Editing an antibody Fv against a DUF3263 domain-containing protein

The target was a DUF3263 domain-containing protein from Actinomycetota, possibly a single domain of it.

Target sequence: MVSVDDPATEASDLADREQRILAFERQWWKLEGSKEQAIRNEFGFSPTRYYQLLNGLVDRPEALAYDPMTVKRLRRLRANRRRQRTARQLGIQL

Starting Fv, with heavy chain (HC) and light chain (LC) each numbered sequentially: VH: EVQLVQSGAEVKKPGESLKISCKGSGYDFTFHWLGWVRQMPGKGLEWMGVIFLETSTTRYSPSFQGQVTISADKSISTAYLQWSSLKASDTAMYYCARRPSIFSPGEKDEEIGVWGKGTTVTVSS VL: QSVLTQPPSASGTPGQRVTISCSGSSSNIGRSSVYWYQQLPGTAPKLFIYRNNQRPSGVPDRFSGSKSGTSASLAISGLRSEDEADYYCAAYDNSISTMVFGTGTKVTVL

All structures and all changes in binding described here were computed, and none was checked by experiment.

The first variant, HC E54D, was predicted to leave binding essentially unchanged. In CDR-H2, E54 had formed a salt bridge with target R49. Aspartate kept the charge but was one methylene shorter and held no steady contact, which suggested that this bridge contributed little. The starting design remained the parent.

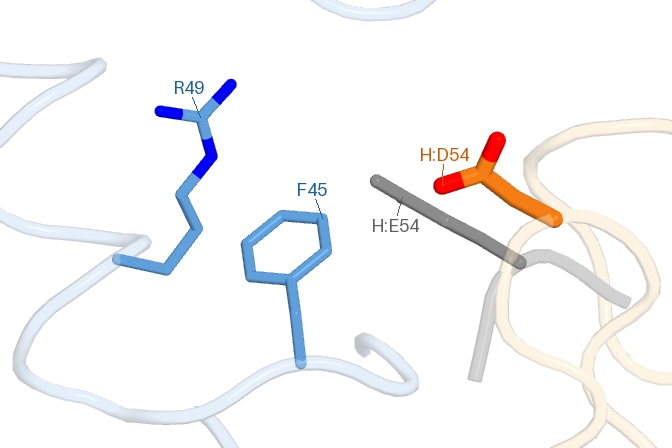
HC E54D beside target F45 and R49, with the old side chain gray, the new one orange and target residues blue, as in all close-ups. Here and below, any dashes link polar atoms that lie close in one sampled model; the text counts only contacts that most of the models share.

HC S101D/LC S97P was predicted to impair binding severely. S101, in CDR-H3, had lain at the edge of target R20 and E42, while S97, in CDR-L3, had no steady contact. The variant could not be placed on the target with confidence, so any explanation was tentative. A carboxylate might have been repelled by E42, or proline might have distorted CDR-L3. Neither edit was kept.

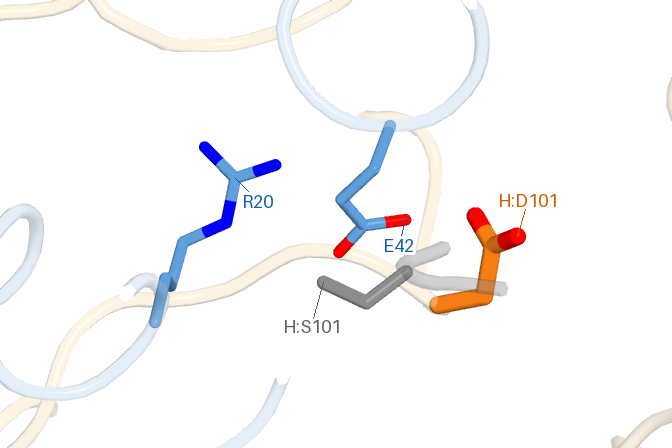
HC S101D near target R20 and E42, with the variant superimposed on the parent's pose.

LC G30K was expected to enhance affinity. The glycine in CDR-L1 had made no lasting contact, whereas lysine just reached E32 in a target loop. Opposite charges can attract without forming a salt bridge, and this may have accounted for the gain, although the contact was marginal. This variant became the parent.

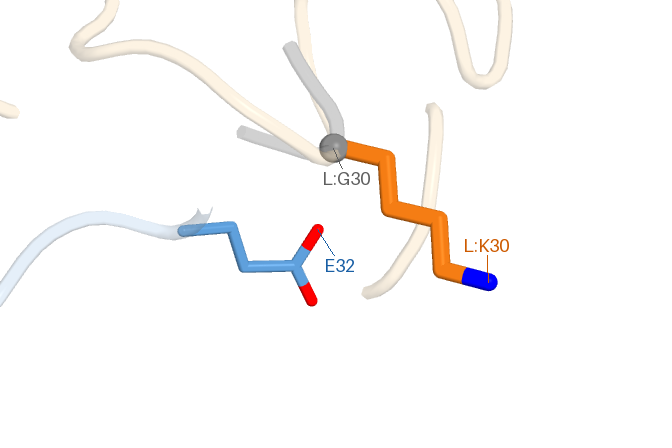
LC G30K near target E32, with the earlier binder superimposed on the new pose.

For HC P105Y/LC S97D, the predicted effect was positive. P105, in CDR-H3, had only grazed target Q19, A23, R26 and Y66. Tyrosine lay against the helical residues D16, Q19, R20 and A23 and formed a hydrogen bond to D16, using both its broad ring and its polar character. LC D97 came into light contact with target Q37. Nearby, the backbone of HC S104 gained a hydrogen bond to target Q27, and HC I102 replaced HC F103 against target E42. The tyrosine was the more obvious source of the gain, but it was not tested alone. Both edits were carried forward.

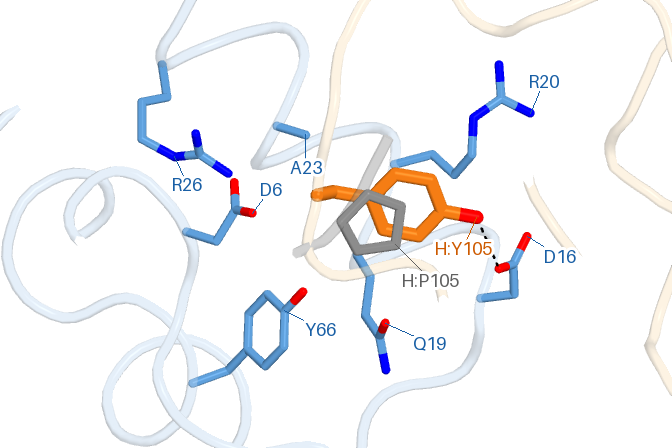
HC P105Y with target D16, Q19, R20, A23, R26 and Y66.

HC F52Y/HC Y105P/LC K30G was expected to reduce affinity sharply. In CDR-H2, Y52 preserved the phenylalanine's packing on the target loop F43, G44 and F45 and added a hydrogen bond to the F43 backbone. The other two edits restored starting residues: P105 retained only a contact with target R20, and G30 no longer reached target E32. HC F31 also lost its packing on target I21, F43 and F45. The reversions plausibly surrendered the earlier gains, though the added hydroxyl at HC 52 could also have been costly. The parent was retained.

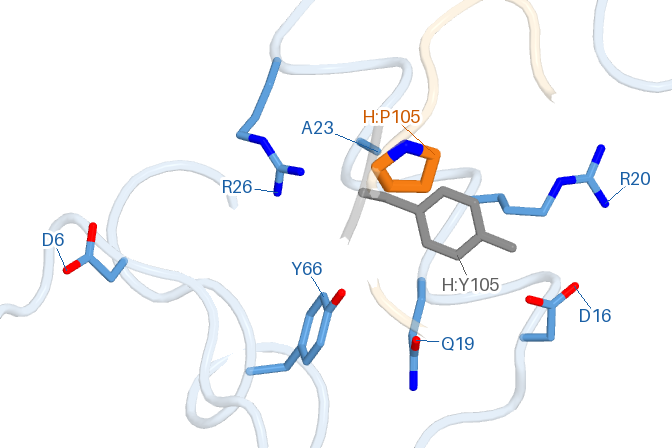
HC Y105P with target D16, Q19, R20, A23, R26 and Y66.

The CDR-H3 pair HC R99K/HC E111L had no appreciable predicted effect. Like arginine, K99 formed hydrogen bonds to both the side chain and backbone of target N41, so either long, basic donor appeared adequate. Position 111 had no steady contact as glutamate or leucine. HC Y105 shifted from target D16 toward R26, without an evident net cost. The edits were not adopted.

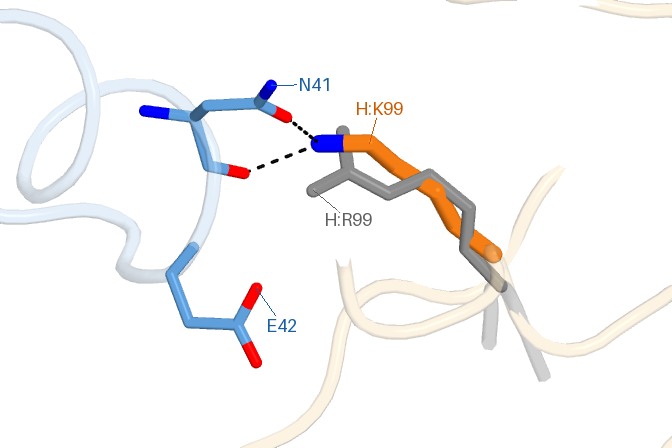
HC R99K beside target N41 and E42.

With HC F31Y/HC S101N/LC Y92R, the predicted effect was strongly negative. In CDR-H1, F31 had packed against target R17, I21, F43 and F45. Tyrosine kept the R17 contact and a backbone hydrogen bond to R20 but lost the three hydrophobic partners, perhaps because its hydroxyl suited that patch poorly. N101 formed a hydrogen bond to target R20, whereas serine had bonded to E42. In CDR-L3, R92 exchanged the tyrosine's packing on target N41 for a salt bridge with E42. The new polar contacts apparently did not make up for what was lost, but no single edit could be blamed. The parent stood.

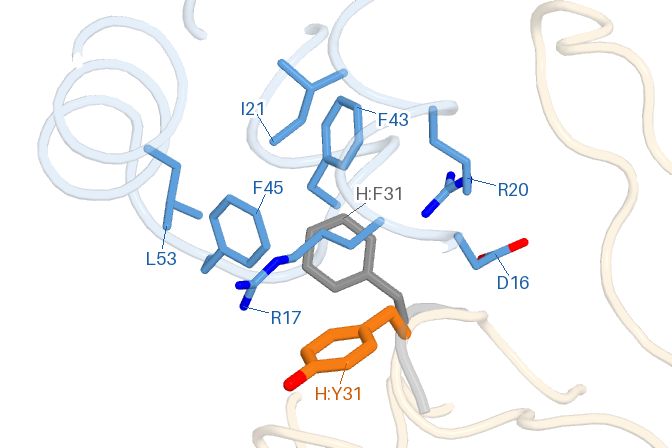
HC F31Y with target D16, R17, R20, I21, F43, F45 and L53.

LC S32N was predicted to be neutral for binding. The serine in CDR-L1 had no steady partner, and the longer asparagine only brushed target N41, while HC F31 lost contact with target I21. So faint a new contact presumably added little, and the parent did not change.

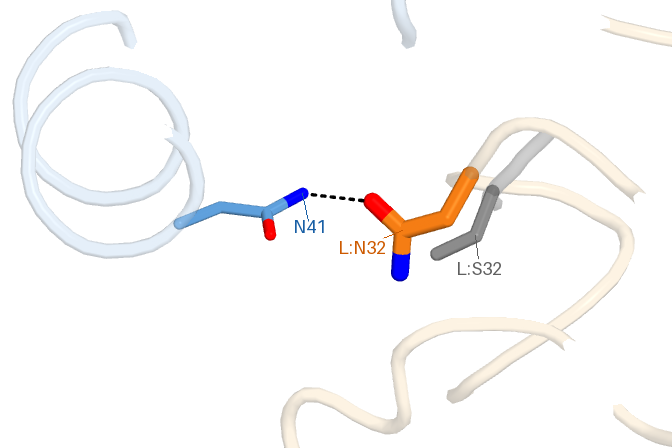
LC S32N beside target N41.

HC R99G/LC Y92G was predicted to impair binding greatly. Both original side chains had engaged target N41, the arginine through hydrogen bonds and the tyrosine through packing. No reliable pose emerged for the variant, so its contacts were unknown. Removing both partners of N41 was a reasonable explanation, although two glycines could also have loosened the CDR3 loops. The variant was discarded.

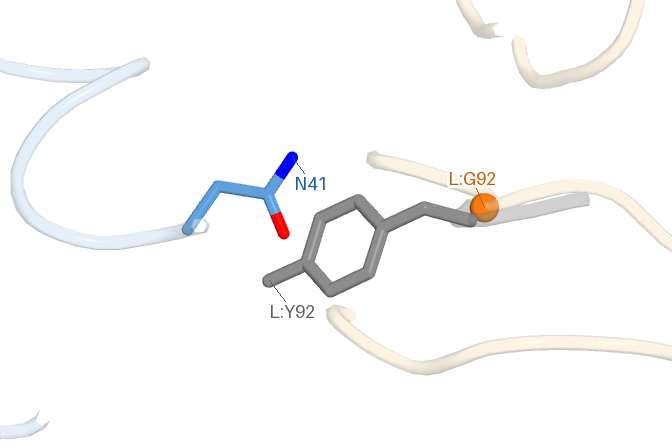
LC Y92G near target N41, with the variant superimposed on the parent's pose.

Affinity was expected to stay about the same with HC D28N. This CDR-H1 aspartate had sat at the fringe of target D16, and the neutral amide formed a hydrogen bond to it. However, HC Y27 lost its own bond to D16, and HC F31 moved toward D16 and away from target I21 and F43. One contact seemed to have been traded for others, and the edit was not kept.

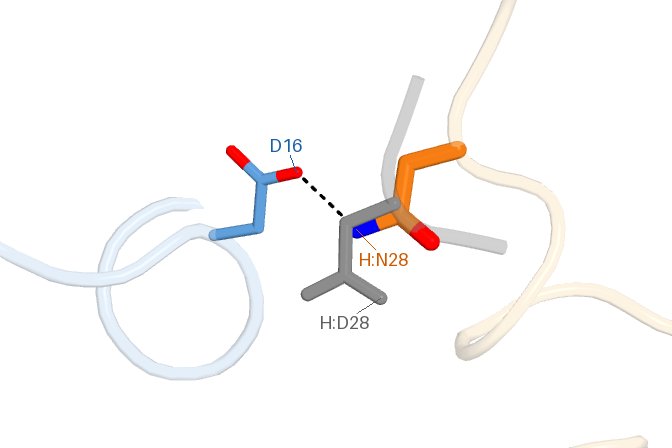
HC D28N beside target D16.

HC S101P likewise made little difference to predicted binding. Proline gave up the serine's hydrogen bond to target E42 and scarcely touched that residue, but HC F103 gained packing and a backbone hydrogen bond there. The serine hydroxyl therefore appeared dispensable, and the loop seemed to tolerate a compact, rigid residue. The parent kept S101.

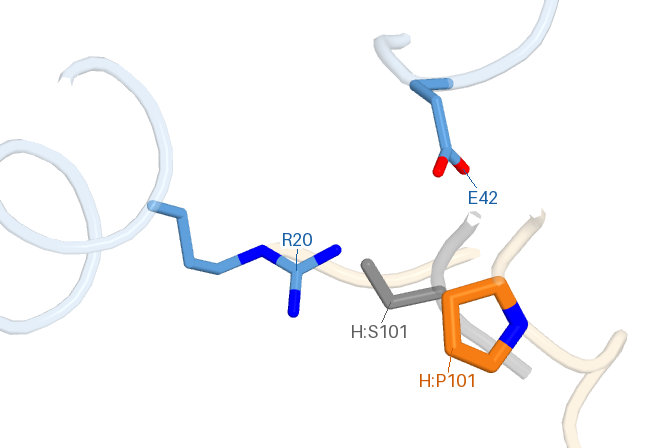
HC S101P near target R20 and E42.

For HC R99S/LC N94G, a large reduction in affinity was expected. S99 made no steady contact, probably being too short to replace the arginine's hydrogen bonds to target N41. In CDR-L3, G94 lost only a glancing contact with target Q37. HC R59 picked up a bond to N41, but HC I102 lost its packing on target L31 and E42. Together with the earlier lysine and glycine variants, this suggested a need for a long donor at HC 99, although each shortening had come with a second edit. The parent was unchanged.

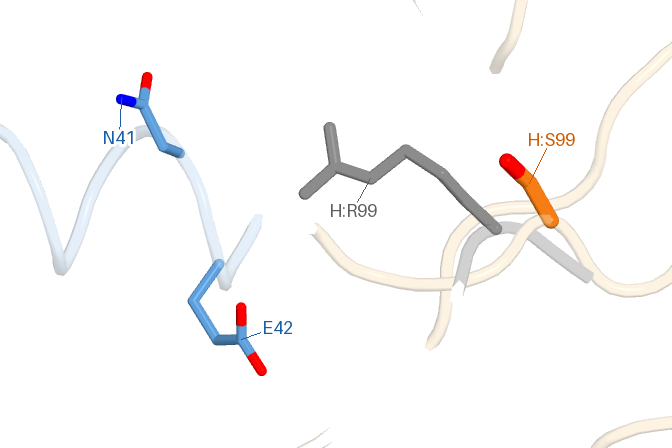
HC R99S near target N41 and E42.

The predicted effect of HC E54D/HC G106N was negligible. In this parent, E54 formed salt bridges with target R17 and R49, and aspartate kept only the one with R49. In CDR-H3, N106 packed on target Y66, where glycine had made no steady contact. The changes might have offset each other, but the earlier neutral result for E54D suggested that both were minor. Neither was adopted.

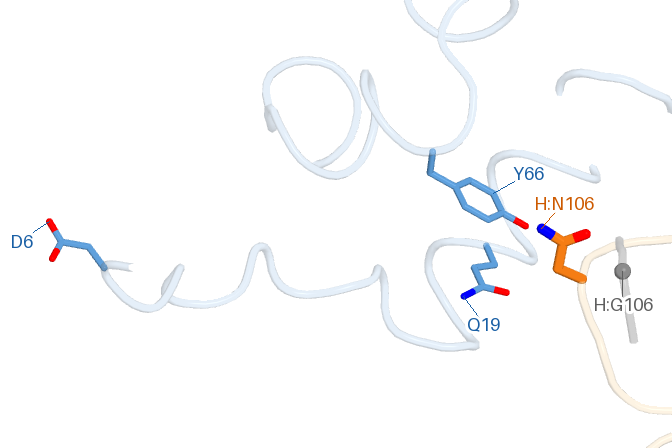
HC G106N with target D6, Q19 and Y66.

HC Y27F/HC R99K/LC S32N was predicted to improve binding. In CDR-H1, F27 lacked the hydroxyl that had bonded to target D16 and made no steady contact. K99 preserved the hydrogen bonds to target N41, and N32 now formed one to that residue as well. HC R59 packed on target R40, despite their like charges, and LC N94 packed on target Q37, while HC F31 left target I21, F43 and F45. Because R99K and S32N had each appeared in neutral variants, the gain might have come from Y27F or from the combination, perhaps through closer engagement around N41. All three edits entered the parent.

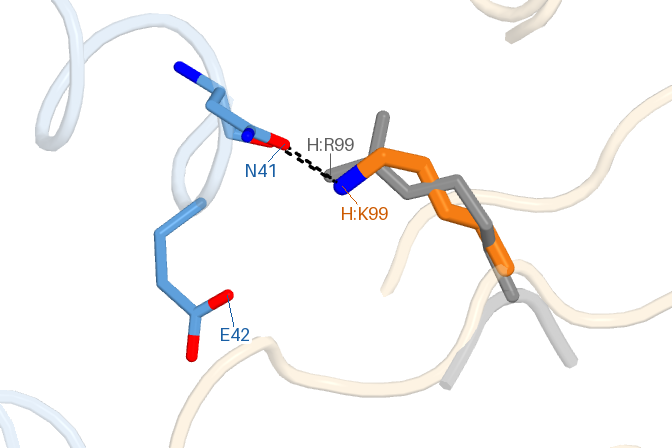
HC R99K with target N41 and E42.

HC I102P/LC K30G was expected to reduce affinity. In CDR-H3, I102 had packed on target E42 and bonded to it through its backbone. Proline, which has no backbone NH to donate, lost both contacts and packed on target L31 instead. G30 again gave up the approach to target E32, and HC K99 lost its bond to the N41 side chain. Either edit could have contributed, and both were rejected.

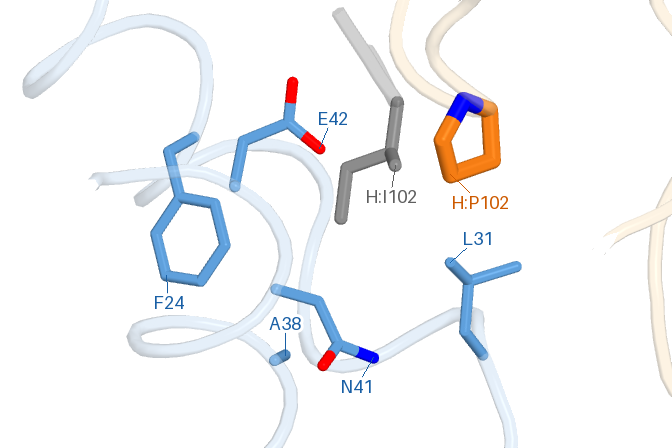
HC I102P with target F24, L31, A38, N41 and E42.

The best design overall therefore carried HC Y27F/R99K/P105Y and LC G30K/S32N/S97D. It was predicted to bind far better than the starting Fv, and its interface was modelled with moderate confidence.

Final Fv: VH: EVQLVQSGAEVKKPGESLKISCKGSGFDFTFHWLGWVRQMPGKGLEWMGVIFLETSTTRYSPSFQGQVTISADKSISTAYLQWSSLKASDTAMYYCARKPSIFSYGEKDEEIGVWGKGTTVTVSS VL: QSVLTQPPSASGTPGQRVTISCSGSSSNIKRNSVYWYQQLPGTAPKLFIYRNNQRPSGVPDRFSGSKSGTSASLAISGLRSEDEADYYCAAYDNSIDTMVFGTGTKVTVL

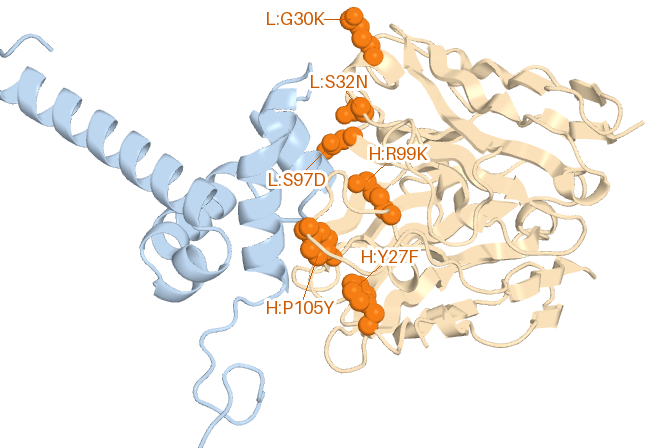
The final complex, with the target pale blue, the binder pale orange and side chains that differ from the start as orange spheres.

Taken together, the predictions favored surrounding target N41 with a long, basic donor at HC 99, an aromatic ring at LC 92 and, in combination, an amide at LC 32. They favored tyrosine at HC 105 against the helix bearing target D16 and R20, and lysine at LC 30 near target E32. Aspartate at LC 97 ended in a salt bridge with target R40, though its own contribution was not isolated. In the final model, HC W33 and F52 covered the target loop around F43 and G44, where HC T55 and T57 bonded to the backbone, and HC F103 packed on target F24, Q27, W28 and L31. Of these binder residues, only F52 had been varied.

The predictions were largely indifferent to the length of the acid at HC 54 and to added contacts from HC 28 or 106. They disfavored variants with short residues at HC 99, glycine or arginine at LC 92, tyrosine at HC 31 or 52, aspartate or asparagine at HC 101, or proline at HC 102 or LC 97. Each of these came with other edits, so they were cautions rather than firm rules. The clearest pattern was a preference for keeping N41 well engaged while covering the neighboring target surfaces with aromatic side chains.